# Side-chain replacements in a minibinder against deoxycytidylate deaminase

Deoxycytidylate deaminase converts dCMP to dUMP, a precursor of thymidine nucleotides. The target here is a vertebrate form, and the binder is a helical protein of 77 residues.

Target sequence: MSEAPCRKRDDYLEWPEYFMAVAFLSAQRSKDPNSQVGACIVNAENKIVGIGYNGMPNGCSDDVLPWRRTAERKLDTKYPYVCHAELNAIMNKNSADVKGCTMYVALFPCNECAKLIIQAGIKEVIFISDKYHDSDETTAARLLFDMAGVAFRKFTPKCSKIVIDFDSINSRPSQKLQ

Starting binder: QLLSPREQFEKMKEILKDLLENSDDEEIRSIAKDLIEQMRSIDPYEIEDVIEELKELMKKMFKKAGLEEEFEKYFGQ

This is the structural model for those sequences.
């Protein structure tokens, strides 16, 4: 049987797990039926200064623009229109700039997002997956980051899941089962 | 031999590039150009999920142009 705690708990989310979880939660705002991606920008004081998810540009109706991945014409797919989470996180910043910040993102950035990240002055990118593809886009992104001095590192979560249970706030402890 | 979805994607691109550069048929070159442009816009992280959609799209485009026999010649094996 557990006793009432008298010390801080040991199982709190450390900063990297927390910020990556925020990026994943931001992805849940995405209306893309196939790929939901989020990004979280953090300053040196561990403050979140920008959050974004992939979606259509502001003022461009996502009920009108297409979400499909293939079509007879490129213009009938999502790709000409959709903004990546990295772009949106940078553009959504609530600080004067994001210079010197760290970006948390699930997927390693493509070359176009790498250019934005560099020009915004971000100094580190933390990602979970590059999915072992050797595309020219990813190769170019790595080269650009290396030349510009942007650090990038793969994040391995301590746990595979974080559960958010809204009912837990109203629940009272009852009989605990072994 | 079975190709992975990513290998299938790259082989498809190779065939389409050859058709664009070497085919005498303007309609085939037009279809190849459109497909190559579309394939370049596809998110690399979605390639494995989209390969079957691309195969179906390509077959439809050739069929609509009356080029089903050409489709089978280039992609049927």
């Amino acid at each position: 049987m557990s006793e009432a705690p008298c010390r801080k708990r040991d199982d709190y989310l450390e900063w990297p797990e927390y910020f990556m979880a925020v990026a994943f939660l931001s992805a849940q705002r995405s209306k893309d039926p196939n790929s939901q991606v989020g990004a979280c920008i953090v300053n040196a004081e561990n403050k979140i200064v920008g959050i974004g998810y992939n979606g259509m540009p502001n003022g461009c109706s996502d009920d009108v623009l297409p979400w499909r991945r293939t079509a007879e014409r490129k213009l009938d797919t999502k790709y000409p229109y959709v903004c990546h989470a990295e772009l949106n996180a940078i553009m959504n910043k609530n600080s004067a700039d994001v210079k010197g910040c760290t970006m948390y993102v699930a997927l390693f950035p493509c070359n176009e997002c790498a250019k934005l990240i560099i020009q915004a002055g971000i100094k580190e990118v933390i990602f979970i997956s590059d999915k072992y593809h050797d595309s020219d886009e990813t190769t170019a992104a790595r080269l650009l980051f290396d030349m510009a001095g942007v650090a990038f590192r793969k994040f391995t979560p301590k746990c595979s899941k974080i559960v958010i249970d809204f009912d837990s706030i109203n629940s009272r402890p009852s009989q605990k089962l072994q | 031999q079975l190709l992975s979805p990513r290998e299938q994607f790259e082989k498809m691109k190779e065939i389409l590039k050859d058709l664009l550069e070497n085919s005498d048929d303007e309609e085939i070159r037009s279809i190849a150009k459109d497909l190559i442009e579309q394939m370049r816009s596809i998110d690399p992280y979605e390639i494995e999920d989209v390969i079957e959609e691309l195969k179906e799209l390509m077959k439809k485009m050739f069929k609509k142009a009356g080029l089903e026999e050409e489709f089978e010649k280039y992609f049927g094996q």

The site on the target consists mostly of loops. It takes in the stretch from Arg69 to Pro80, the region of Asp32 and Ser35, His84, Leu107 and Phe108, and a segment around Tyr132 that leads into a helix.

All structures, and all gains, losses and ties reported below, are computational estimates rather than measurements. Each design is made from, and compared with, the best so far, called the incumbent.

## 1. Positions 41 and 44

Within the binder, replacing Ser41 with Leu and Pro44 with Val increases predicted affinity. At position 41, on the second helix, leucine keeps serine's contacts with the target's Lys74 and Tyr79 and also reaches Pro80. At the start of the third helix, proline only grazes the target's Glu137, whereas valine rests against Tyr132. Added nonpolar contact at either position could explain the gain. This design becomes the incumbent.

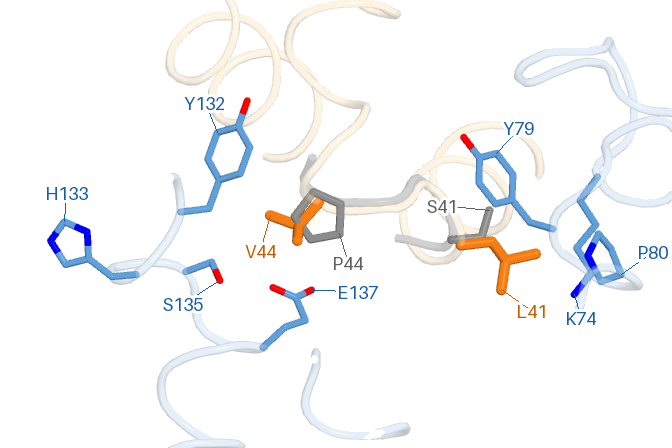
Ser41 to Leu and Pro44 to Val, with old side chains in gray, new ones in orange, and target residues including Lys74, Tyr79, Pro80 and Tyr132 in blue. Throughout, dashed lines are the polar contacts of just the one model drawn; the description keeps to bonds found in a majority of the models.

## 2. Positions 36 and 38

By the model's reckoning, the design with Ile36 to Val and Gln38 to Asn binds about as well as the incumbent. Both positions lie on the second helix, but 36 makes no lasting target contact. Gln38 hydrogen-bonds to the target's Ala71 backbone and touches Thr77. Asparagine bonds to the backbone of Ala71, Glu72 and Lys74, and leans on Lys74 instead. The extra bonds bring no net benefit, and the pair is not kept.

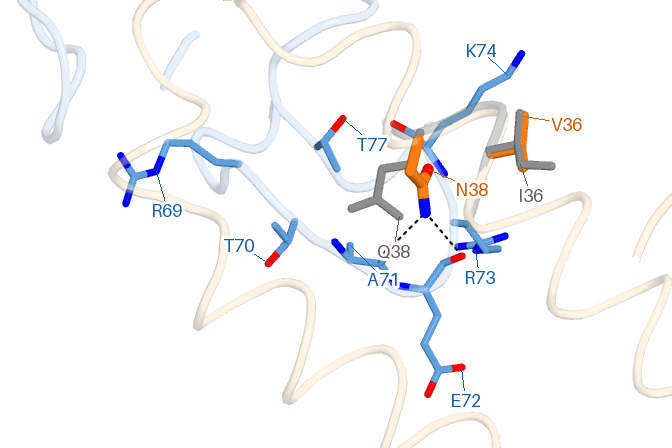
Gln38 to Asn and Ile36 to Val, with the target's Ala71, Glu72, Lys74 and Thr77.

## 3. Positions 49 and 57

Predicted engagement of the target wanes with Asp49 to Ala and Leu57 to Arg, both on the third helix. Alanine loses a backbone hydrogen bond to the target's Arg69. Leu57 lies against the target's Ala71 and Glu72, while arginine shifts toward Thr70 and hydrogen-bonds to it. The binder's Met61 and Lys64 also lose hold of Glu72, which may outweigh the new contacts, including those of its Gln38.

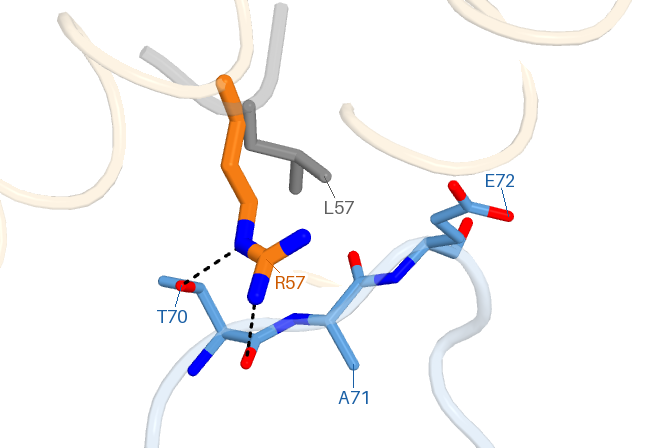
Leu57 to Arg beside the target's Thr70, Ala71 and Glu72.

## 4. Positions 54 and 64

With Leu54 to Gly and Lys64 to Gln, the prediction is that the design binds less well. Glycine all but gives up leucine's contact with the target's Thr70 and may destabilize the third helix. Further along that helix, neutral glutamine loses lysine's salt bridge to the target's Glu72, from which the binder's Met61 also withdraws. New contacts elsewhere, including those with the target's Arg69, evidently do not compensate.

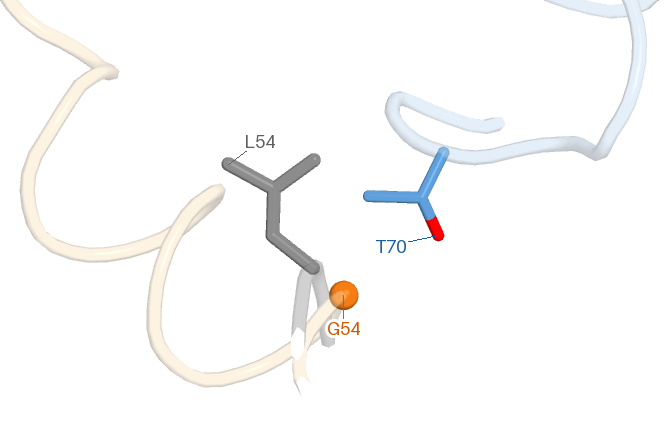
Leu54 to Gly beside the target's Thr70.

## 5. Positions 44 and 46

Changing Val44 to Ile and Glu46 to Lys greatly decreases predicted affinity, leaving no reliable model of the complex. In the incumbent, Glu46 of the third helix forms a salt bridge with the target's Lys78, hydrogen-bonds to Tyr79 and touches Ser35 and Arg69. Reversing its charge probably repels those basic residues, even though the target's acidic Asp32 is nearby. Crowding of the target's Tyr132 by isoleucine cannot be excluded.

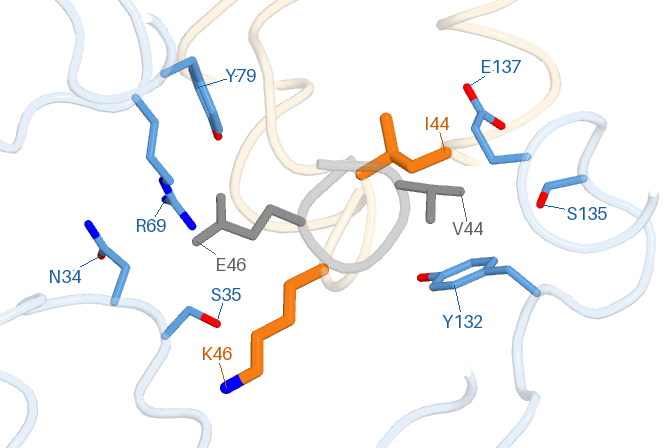
Glu46 to Lys and Val44 to Ile, laid onto the earlier design's pose, with the target's Ser35, Arg69, Tyr79 and Tyr132.

## 6. Positions 42 and 45

The model rates the design with Ile42 to His and Tyr45 to Arg about level with the incumbent. In the loop before the third helix, histidine retains contact with the target's Tyr79 and adds a hydrogen bond to the Arg69 backbone. Tyr45 lies against the target's Leu107 and Tyr132 and bonds to the Phe108 backbone. Arginine keeps that packing but takes new polar partners, notably His84 and, through a salt bridge, Glu86. The exchange appears even, and the incumbent stays.

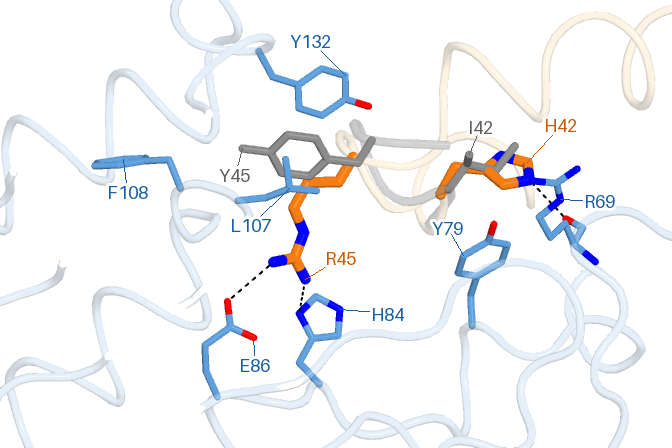
Tyr45 to Arg and Ile42 to His, with the target's Arg69, Tyr79, His84, Glu86, Leu107 and Tyr132.

## 7. Positions 41 and 43

Modelled engagement falls sharply with Leu41 to Arg and Asp43 to Gly, and the binder cannot be placed with confidence. Both original residues touch the target's Tyr79. Arginine would bring positive charge beside the target's Lys74, while glycine may loosen the binder's loop.

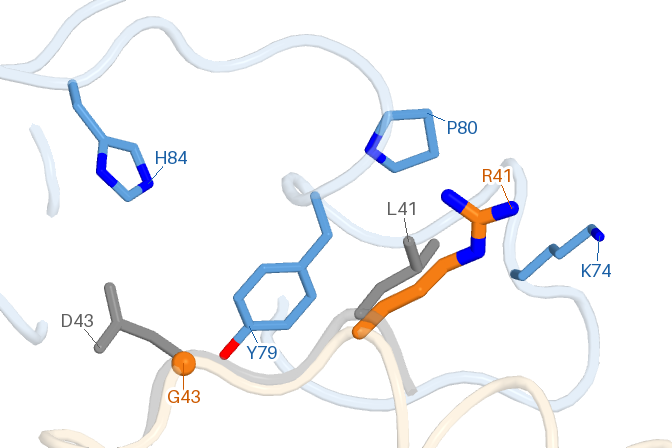
Leu41 to Arg and Asp43 to Gly, with the target's Lys74, Tyr79, Pro80 and His84.

## 8. Positions 38 and 45

For Gln38 to Lys with Tyr45 to Phe, the forecast is much poorer binding, with no dependable bound structure. Phenylalanine lacks the hydroxyl that presumably bonds to the target's Phe108 backbone. Lysine replaces an amide that bonds to the target's Ala71, placing a positive charge near Arg69 and Lys74. Either could be responsible.

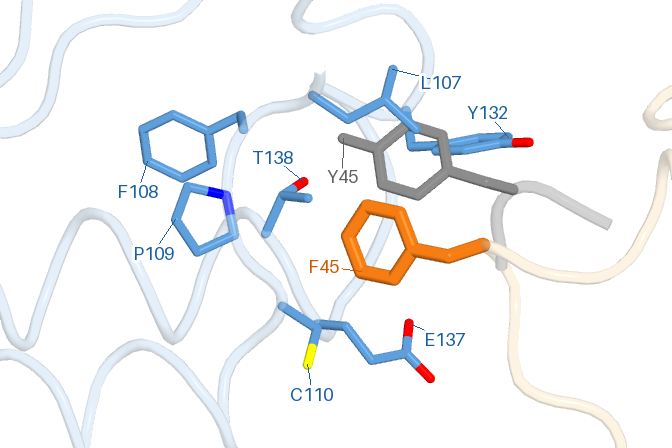
Tyr45 to Phe among the target's Leu107, Phe108 and Tyr132.

## 9. Positions 38 and 45 again

Replacing Gln38 with His and Tyr45 with Ile lowers predicted affinity. Histidine touches the target's Thr70 but loses the Ala71 hydrogen bond. Isoleucine still meets the target's Leu107 and Tyr132, with a backbone bond to the latter, but loses the bond to Phe108. The binder's Met61 also leaves the target's Glu72. Together with designs 6 and 8, this suggests that position 45 benefits from a polar tip, although it never changes alone.

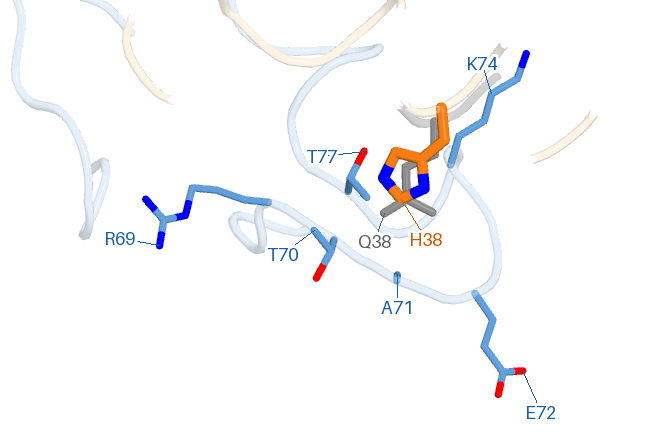
Gln38 to His beside the target's Thr70, Ala71 and Thr77.

## 10. Positions 41 and 43 again

In the model's estimate, Leu41 to Glu with Asp43 to Leu gives a far weaker binder, whose placement is uncertain. Both charges at position 41 have now fared badly, consistent with a preference for an uncharged side chain against the target's Tyr79 and Pro80. However, both designs also remove the binder's Asp43, which may cap the third helix, and that loss could equally explain them.

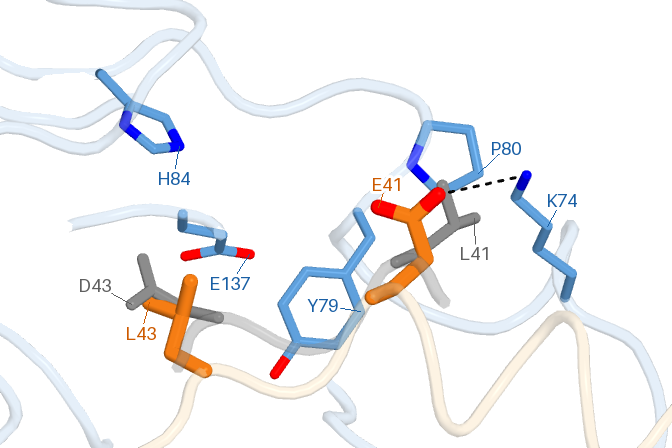
Leu41 to Glu and Asp43 to Leu, with the target's Lys74, Tyr79 and Pro80.

## 11. Positions 25 and 38

Computed engagement intensifies with Asp25 to Asn and Gln38 to Asn. Position 25 lies in a loop and has no stable target contact before or after. Asn38 bonds to the target's backbone at Arg69 as well as Ala71. The binder's Leu57 gains contact with the target's Thr70, while its Glu37 loses a salt bridge to Lys74. The shorter amide may fit this loop better, but its tie in design 2 suggests that the accompanying replacement matters. This design becomes the incumbent.

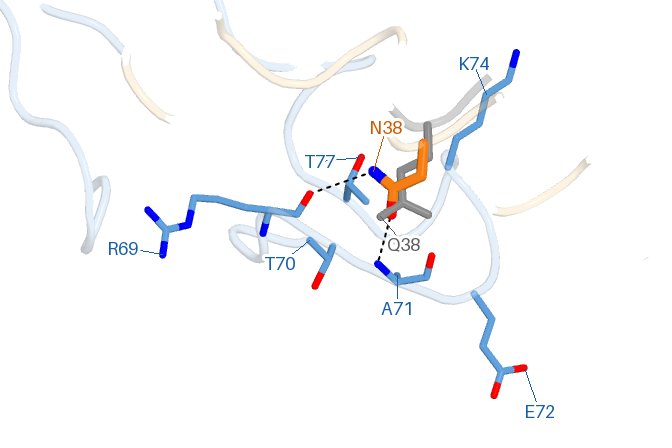
Gln38 to Asn beside the target's Arg69, Thr70 and Ala71.

## 12. Positions 6 and 61

The design with Arg6 to Asn and Met61 to Arg is expected to bind about the same. On the first helix, Arg6 touches the target's Tyr132 and forms a salt bridge with Asp134; asparagine does neither. On the third helix, Arg61 adds a salt bridge to methionine's contact with the target's Glu72. This may offset the losses, which extend to packing by the binder's Glu48 and Leu57. Neither replacement is kept.

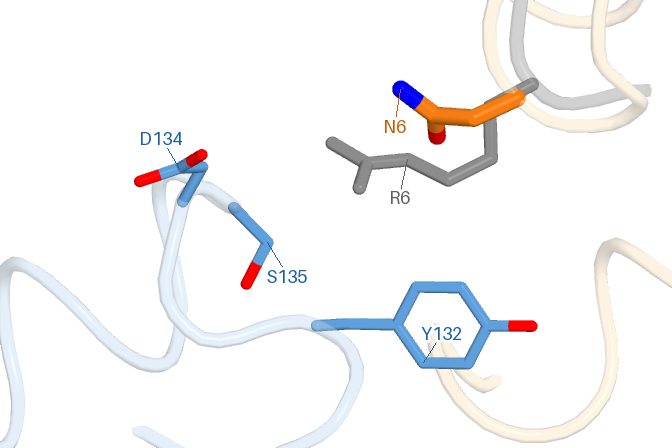
Arg6 to Asn near the target's Tyr132 and Asp134.

## 13. Positions 6 and 38

The replacements Arg6 to Lys and Asn38 to Gln decrease predicted affinity. Lysine keeps the charge but leaves the target's Tyr132 and only brushes Asp134. Glutamine touches the target's Thr70 and Thr77 and keeps the Ala71 backbone bond, but loses the one to Arg69. Despite gains at binder positions 43 and 44, Val50 and Leu57 part from the target's Arg69 and Thr70 respectively, suggesting a looser fit along that loop.

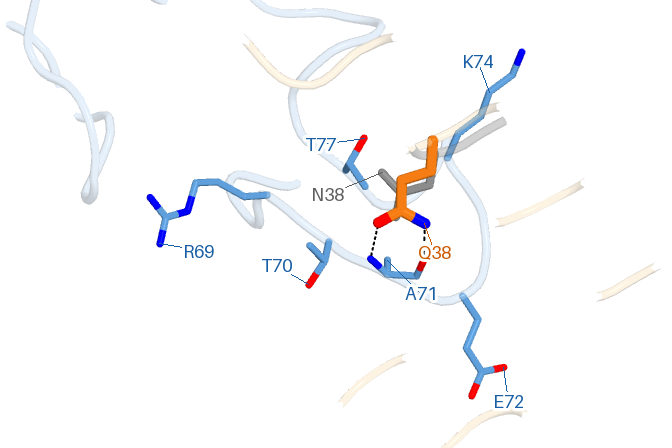
Asn38 to Gln with the target's Arg69, Thr70, Ala71 and Thr77.

## 14. Positions 50 and 53

By the model's account, Val50 to Ala with Glu53 to Ile makes a far weaker binder, and no convincing complex emerges. In the incumbent these third-helix residues hold the target's Arg69 together, valine by packing and glutamate by a salt bridge. Glu53 also hydrogen-bonds to the target's Thr70. Alanine offers less surface and isoleucine can form neither polar interaction, which plausibly explains the collapse.

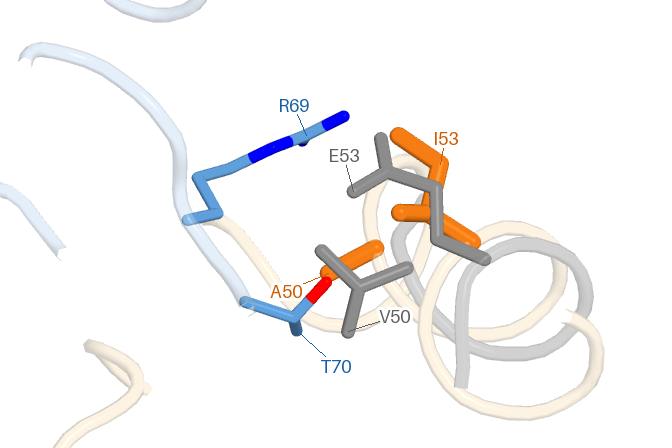
Glu53 to Ile and Val50 to Ala beside the target's Arg69 and Thr70.

## 15. Positions 40 and 51

Predicted engagement strengthens with Arg40 to Glu on the second helix and Ile51 to Val on the third. Neither position makes persistent contact with the target, before or after. The binder's Glu53 gains packing against the target's Thr70, but the contacts do not clearly explain the improvement. This design becomes the incumbent.

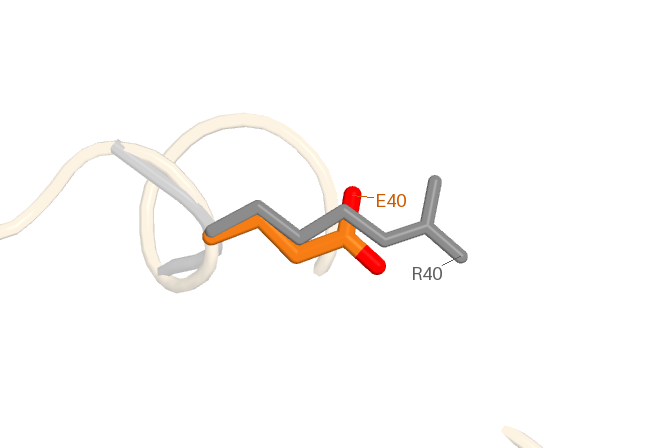
Arg40 to Glu, with no target residue close enough to be drawn.

## 16. Positions 42 and 46

With Ile42 to Leu and Glu46 to Gly, the expectation is much worse binding, and the bound position is unresolved. Glycine removes the salt bridge to the target's Lys78 and the hydrogen bonds to Ser35 and Tyr79. This agrees with design 5, although altering the residue at 42, which rests on the target's Tyr79, may also contribute.

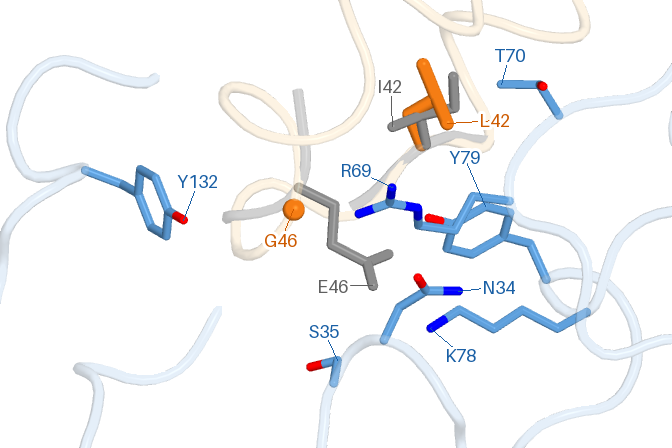
Glu46 to Gly and Ile42 to Leu, with the target's Ser35, Arg69, Lys78 and Tyr79.

## 17. Positions 6 and 42

Changing Arg6 to Lys and Ile42 to Leu sharply reduces predicted affinity. Lysine keeps the salt bridge to the target's Asp134 but loses Tyr132, and leucine still touches Tyr79. Elsewhere, the binder's Asn38, Glu46 and Glu53 lose hydrogen bonds to the target's Arg69 backbone, Ser35 and Thr70 respectively. These conservative replacements may therefore shift how the whole binder sits.

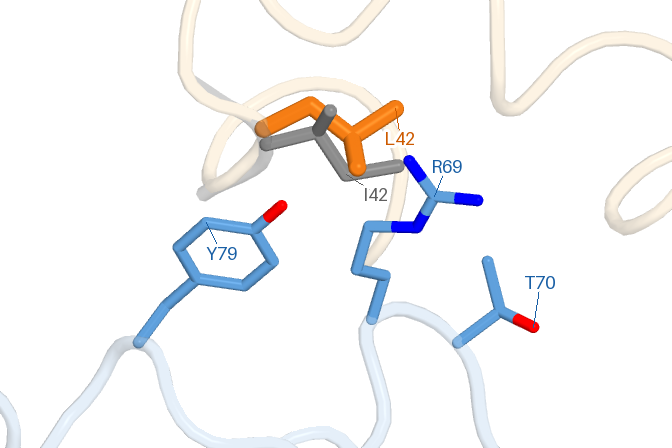
Ile42 to Leu with the target's Arg69, Thr70 and Tyr79.

## 18. Positions 42 and 48

The model judges the design with Ile42 to Leu and Glu48 to Asp far weaker than the incumbent. On the third helix, aspartate preserves glutamate's salt bridge to the target's Lys131 and its interactions with Tyr132, while leucine still meets Tyr79. Yet the binder's Asn38 and Glu53 again lose their hydrogen bonds to the target's Arg69 and Thr70, and its Arg6 leaves Tyr132. Leu42 is common to designs 16 to 18 and is the likeliest cause, though never isolated. Since histidine was tolerated in design 6, leucine's particular shape may be the difficulty.

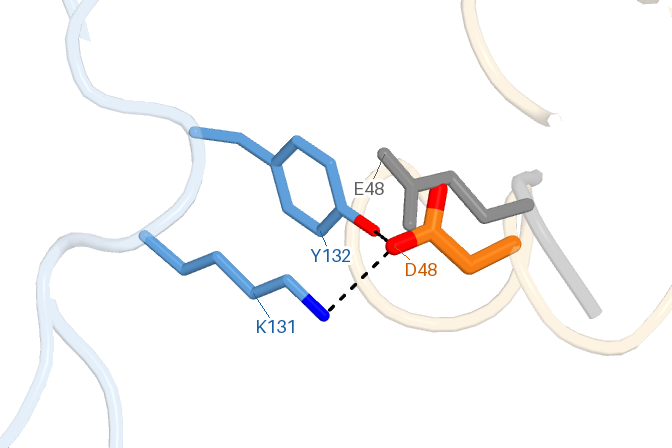
Glu48 to Asp beside the target's Lys131 and Tyr132.

## What the target asks of a binder

The best design overall is design 15, which carries Asp25 to Asn, Gln38 to Asn, Arg40 to Glu, Ser41 to Leu, Pro44 to Val and Ile51 to Val. Its interface is modelled with confidence, and it is predicted to bind far better than the starting design.

Final binder: QLLSPREQFEKMKEILKDLLENSDNEEIRSIAKDLIENMELIDVYEIEDVVEELKELMKKMFKKAGLEEEFEKYFGQ

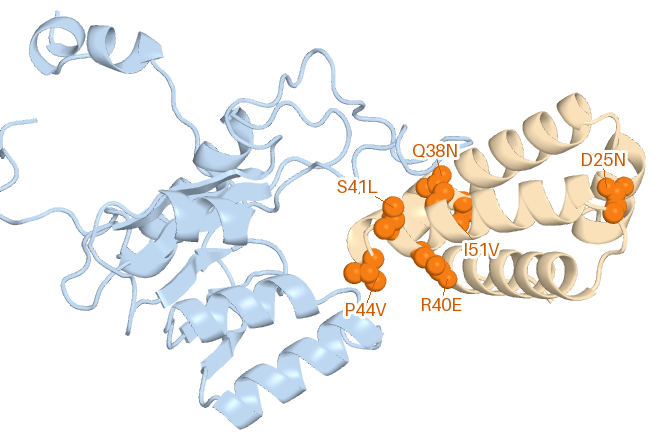
The final complex, with the target in pale blue, the binder in pale orange and side chains that differ from the start as orange spheres.

Because replacements come in pairs, the preferences at single positions are inferences. Along the target's Arg69 to Pro80 loop, the predictions favor a small amide at binder position 38 to bond with the backbone, leucine at 41 and isoleucine at 42 against Tyr79, and retention of Asp43. They favor glutamates at 46 and 53 to pair with the target's Lys78 and Arg69, nonpolar side chains at 50, 54 and 57, and a positive charge, such as Lys64, near the target's Glu72.

Around the target's Tyr132, they favor valine at binder position 44 and a large side chain with a polar tip at 45. The binder's Glu48 and Arg6 complement the target's Lys131 and Asp134, although Arg6 can be lost without predicted cost when Arg61 is introduced.

The predictions argue against removing the acids at 43, 46 or 53, placing charge at 41, shrinking 50 or 54, or making 45 wholly nonpolar. They also disfavor leucine at 42, however conservative that replacement appears.